Q: Which surface of the target, a NIPSNAP family protein from Paenibacillus, does this nanobody cover?

Target: MLYEMRVYDVCPGKMEAIIERFDKHVVALFEKHGMLIKHFWVDADDANNRLYYVVEHPDMESRNVNYERFRSDPEWIEVKRLSELNGPLTQKQESFFMHNASFFKKTKPTYRMERIK

Starting nanobody: QVQLQESGGGLVQPGGSLRLSCAASGFESPAVVISWVRQAPGEGREWVSYINLRTGSIYYARSVKGRFTIARDNVKNTLYLLMDSLKSDDTAVYYCARASFDDTTGRYTIHWGQGTQVTVSS

A: It covers a mostly helical patch, from Ser72 to Glu78 on the target, plus Lys32. Numbering is sequential along each chain, not by an antibody scheme. All structures and binding effects here, however plausible, are computed rather than measured.

Q: The binder's Tyr108, in CDR3, rests against the target's Ile77. What does Y108F do?

A: It ranks worse than the start, with no reliable binding pose predicted. The hydroxyl may matter, though the starting contacts don't show why.

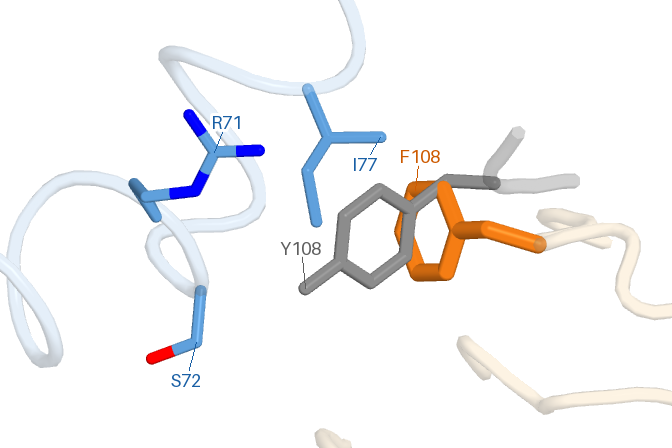
Y108F is overlaid on the earlier pose, with the old side chain gray, the new one orange, and target Arg71, Ser72 and Ile77 blue. The close-ups each come from a single predicted structure, whose polar contacts are dashed; only those that persist from model to model count as bonds in the text.

Q: What about V33L in CDR1, where valine touches the target's Ser72 and Pro74?

A: The calculation disfavors it and cannot place the binder with confidence. Leucine may be too long for the space.

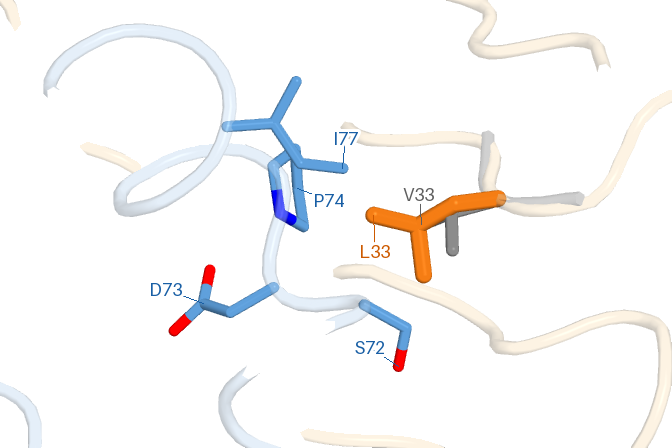
V33L is overlaid on the earlier pose near target Ser72, Pro74 and Ile77.

Q: Nearby, the binder's Ser35 also meets the target's Pro74. How does S35R fare?

A: It ranks worse, leaving the pose uncertain. A long, charged side chain probably fits poorly beside the proline ring.

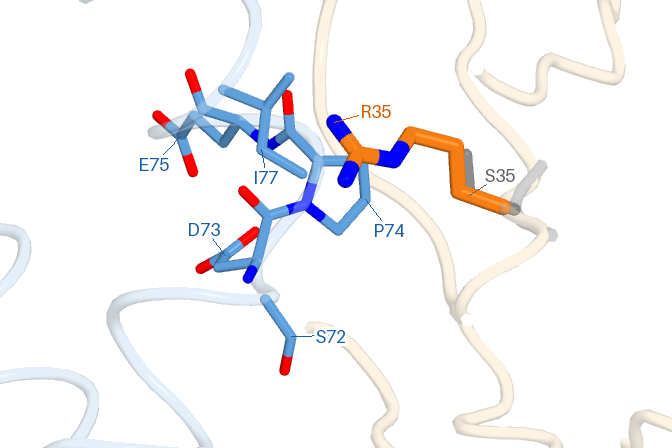
S35R is overlaid on the earlier pose near target Asp73, Pro74 and Glu75.

Q: And Y50R in CDR2, where tyrosine lies against the target's Asp73 and Pro74?

A: This is computed to be unfavorable, and no dependable pose emerges. Despite the nearby acid, arginine seems a poor substitute for aromatic packing.

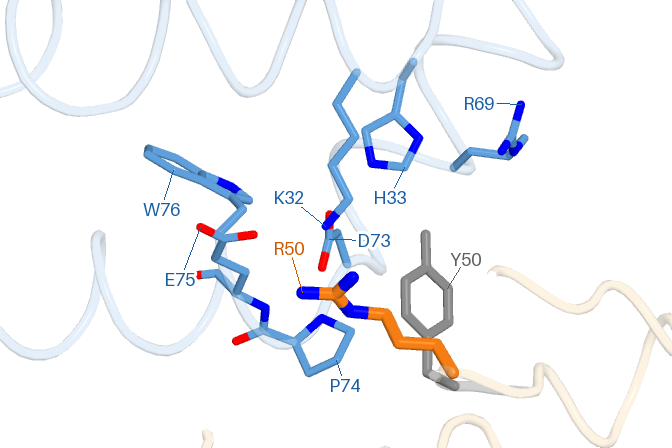
Y50R is overlaid on the earlier pose near target Lys32, Asp73 and Pro74.

Q: What if the serine against the target's Pro74 becomes asparagine, S35N?

A: The variant ranks worse and lacks a clear pose. Even a modest, neutral enlargement appears hard to accommodate.

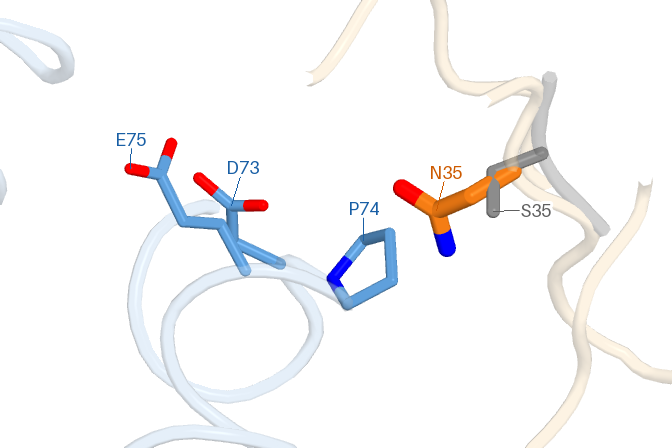
S35N is overlaid on the earlier pose near target Asp73, Pro74 and Glu75.

Q: In CDR3, Ile110 contacts the target's Ile77 and Glu78. What happens with I110L?

A: It ranks better and becomes the best design so far. Leucine keeps both contacts, while the binder's Tyr50 gains a hydrogen bond to target Asp73 and its Tyr108 gains contact with target Ser72. Moving the side-chain branch may let neighboring residues settle more snugly.

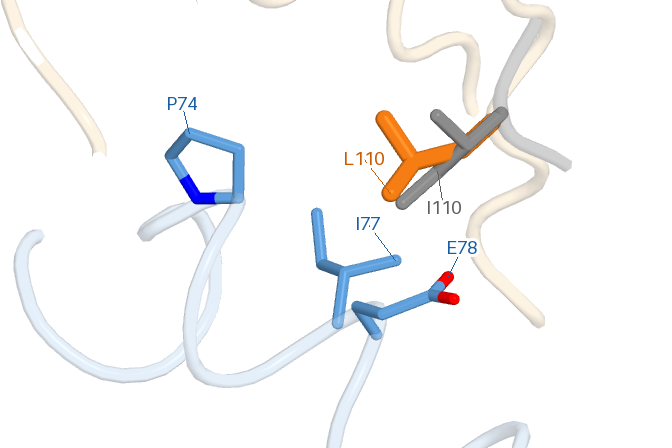
I110L is shown with target Pro74, Ile77 and Glu78.

Q: The binder's Tyr108 now touches the target's Arg71, Ser72 and Ile77. How does Y108R compare?

A: It ranks far worse, without a trustworthy pose. Losing the ring and putting positive charge near that arginine could both hurt.

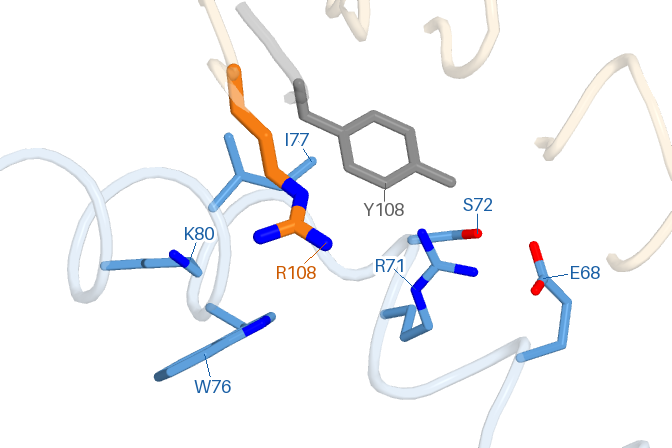
Y108R is shown with target Glu68, Arg71, Ser72 and Ile77.

Q: And Y108H, replacing the same tyrosine with the same partners?

A: Histidine is disfavored by the calculation, and the binder's placement is uncertain. A smaller polar ring apparently cannot stand in for tyrosine.

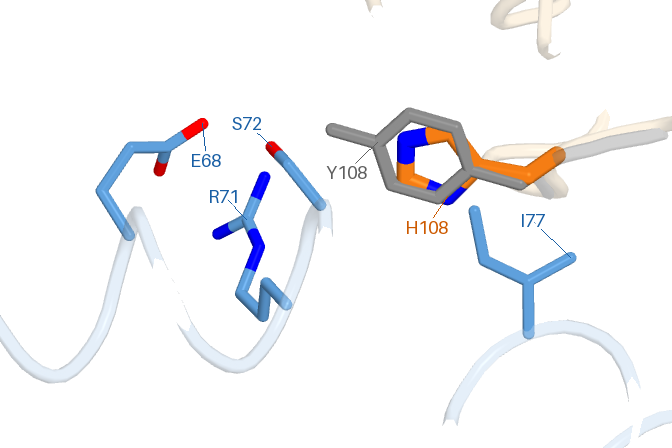
Y108H appears beside target Glu68, Arg71, Ser72 and Ile77.

Q: What does V33A do to the valine's contacts with the target's Ser72 and Pro74?

A: The variant ranks far better, so V33A is carried forward with I110L. Alanine keeps only the proline contact. The binder's Ser35, Trp47 and Tyr50 pick up packing against target Pro74, Glu78 and His33, respectively, although Tyr50 loses its hydrogen bond to target Asp73. Less bulk probably lets the surfaces approach, consistent with the result for leucine.

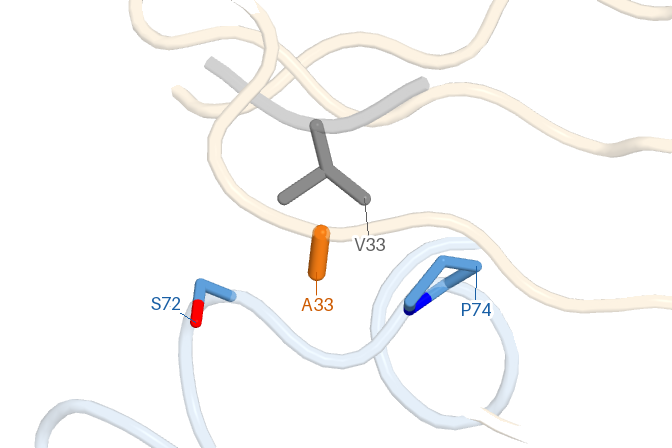
V33A is shown with target Ser72 and Pro74.

Q: In that design, how does S35Y fare, replacing the serine on the target's Pro74?

A: It is computed to be strongly unfavorable, with no convincing pose. Arginine, asparagine and tyrosine are all larger than serine, which suggests crowding as the shared problem.

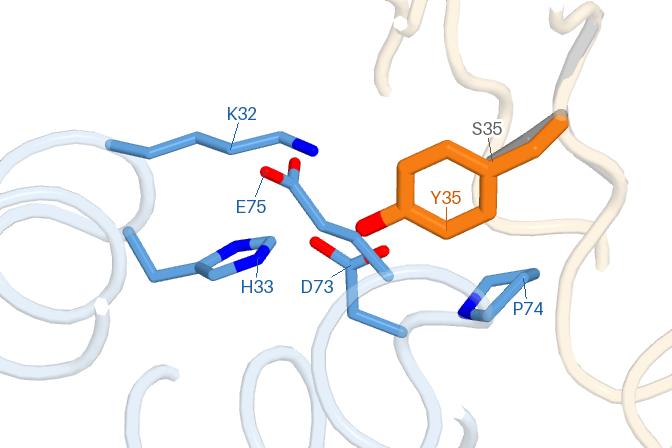
S35Y is overlaid on the earlier pose near target His33, Asp73 and Pro74.

Q: Val32 in CDR1 sits against the target's Ser72. What about V32F?

A: That substitution ranks worse. Phenylalanine only grazes the serine, so its bulk seems to offer less useful packing than valine does.

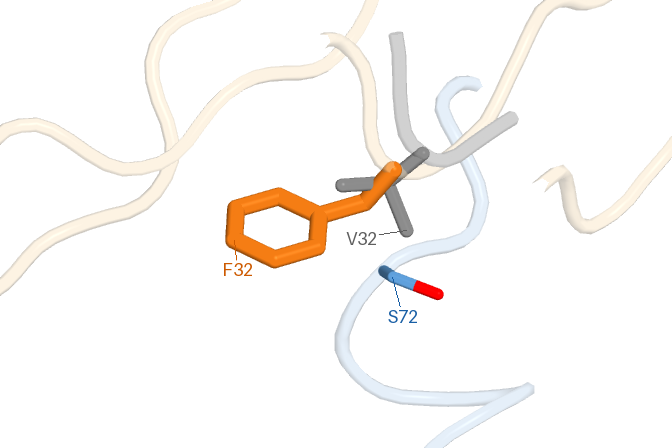
V32F appears beside target Ser72.

Q: Thr55 in CDR2 just brushes the target's Arg69. What follows from T55D?

A: The calculation strongly favors it, and it joins the best design so far. Aspartate forms a salt bridge with that arginine. The binder's Tyr108 also gains contact with target Glu68, while its Tyr50 loses a hydrogen bond to the backbone of target Arg69. Turning a marginal contact into a charge pair likely outweighs that loss.

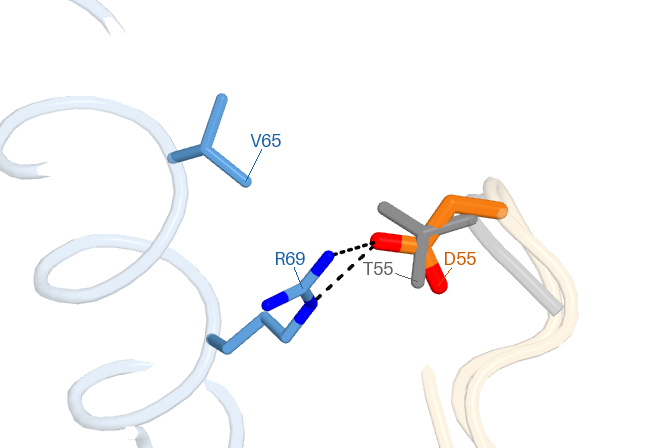
T55D is shown with target Val65 and Arg69.

Q: And A99L in CDR3, where alanine touches the target's Pro74?

A: It ranks far worse. Leucine reaches target Ser72, Pro74 and Ile77, but the binder's Tyr50 loses contact with target Lys32. Its Tyr108 also loses a hydrogen bond to target Glu68 and packing against target Arg71. The larger side chain may act as a wedge, gaining local contacts at its neighbors' expense.

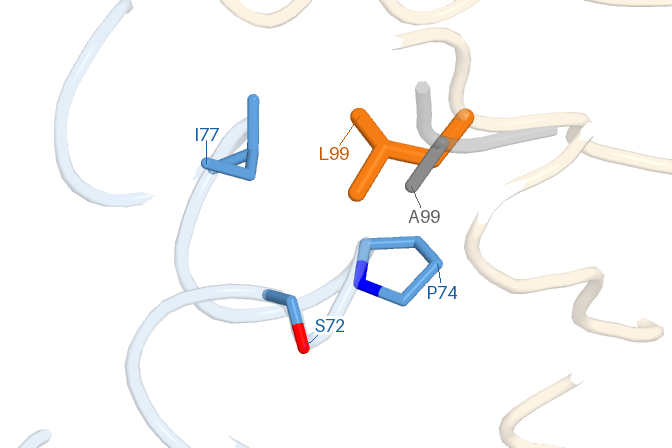
A99L appears with target Ser72, Pro74 and Ile77.

Q: The binder's Tyr108 hydrogen-bonds to the target's Glu68 and lies along Arg71, Ser72 and Ile77. What does Y108K do?

A: Lysine is strongly disfavored, and no reliable pose is found. It could in principle pair with the glutamate, but presumably cannot replace the ring's broad packing.

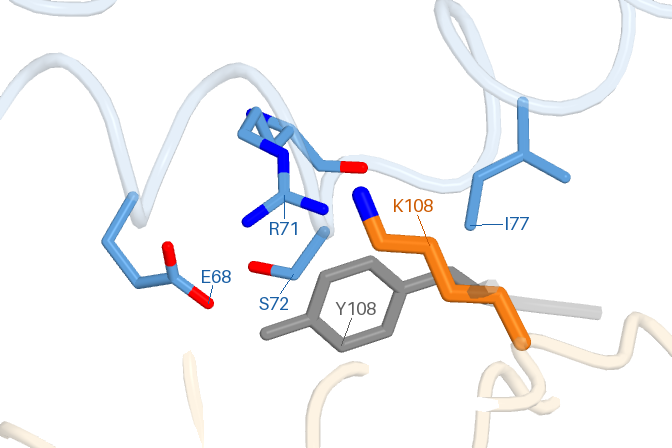
Y108K is overlaid on the earlier pose near target Glu68, Arg71, Ser72 and Ile77.

Q: Asn52 in CDR2 now makes only glancing contact with the target's Arg69 and Ser72. How about N52Q?

A: It ranks worse, even though glutamine forms a hydrogen bond to that serine. The contacts don't explain this result.

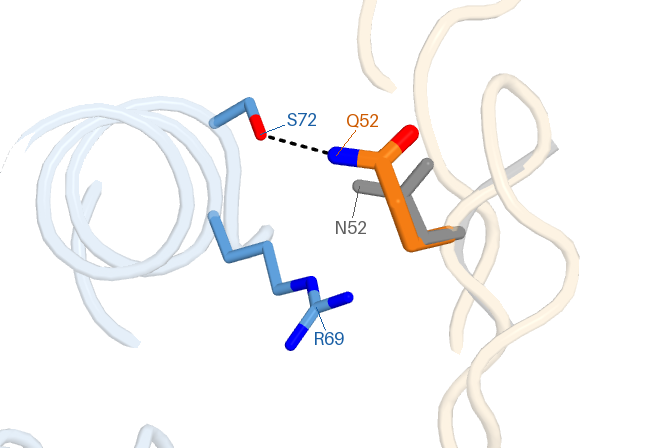
N52Q is shown with target Arg69 and Ser72.

Q: Gly106 in CDR3 scarcely reaches the target's Arg71. What happens with G106E?

A: The ranking is about the same, so glycine stays. Glutamate also only skims the arginine, and the binder's Ser57 loses a hydrogen bond to target Arg69. An opposite charge nearby seems to add little without a salt bridge.

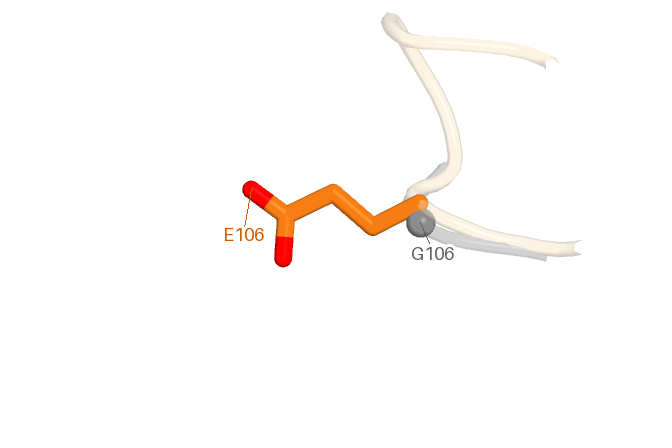
G106E is shown with no target residue close enough to draw.

Q: Ile58 in CDR2 has no consistent partner on the target. What does I58T do?

A: It is computed to be roughly neutral and is not kept. Threonine finds no lasting contact either, which probably explains the indifference.

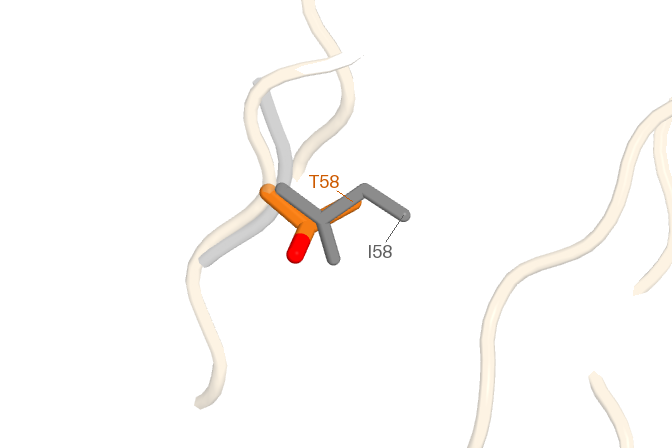
I58T is shown with no target residue near enough to include.

Q: Which design ranks best overall?

A: The one combining V33A, T55D and I110L. It ranks far better than the start, and its interface is predicted with confidence.

Final nanobody: QVQLQESGGGLVQPGGSLRLSCAASGFESPAVAISWVRQAPGEGREWVSYINLRDGSIYYARSVKGRFTIARDNVKNTLYLLMDSLKSDDTAVYYCARASFDDTTGRYTLHWGQGTQVTVSS

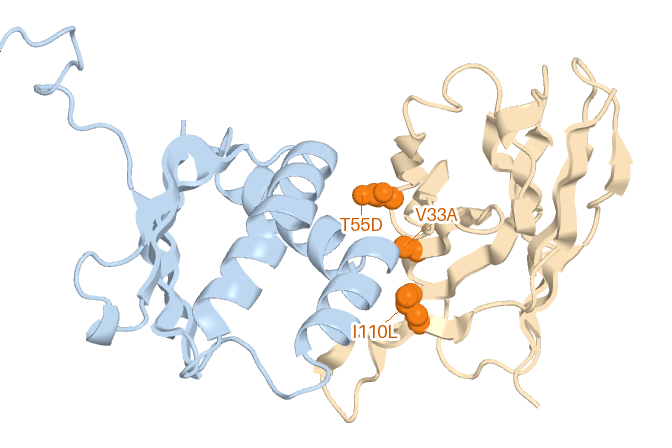
The whole complex shows the target in pale blue, the binder in pale orange, and the side chains changed by V33A, T55D and I110L as orange spheres.

Q: What does this target want from a binder?

A: The predictions favor small side chains around the target's Pro74, supplied by the binder's Ala33, Ser35 and Ala99. Larger binder residues complete that enclosure: aromatic Trp47 and Tyr50, and Leu110, which also meets target Ile77 and Glu78. At binder position 108, tyrosine is favored over every replacement tried, plausibly because it combines ring packing with a hydrogen bond to target Glu68.

The modelled interface also pairs opposite charges, binder Asp55 with target Arg69 and binder Arg45 with target Glu78, though no variant tests the framework residues Arg45 or Trp47. The predictions disfavor enlarging binder positions 32, 33, 35, 52 and 99, or trading Tyr50 or Tyr108 for a positive charge. A new contact is best judged alongside what it displaces elsewhere.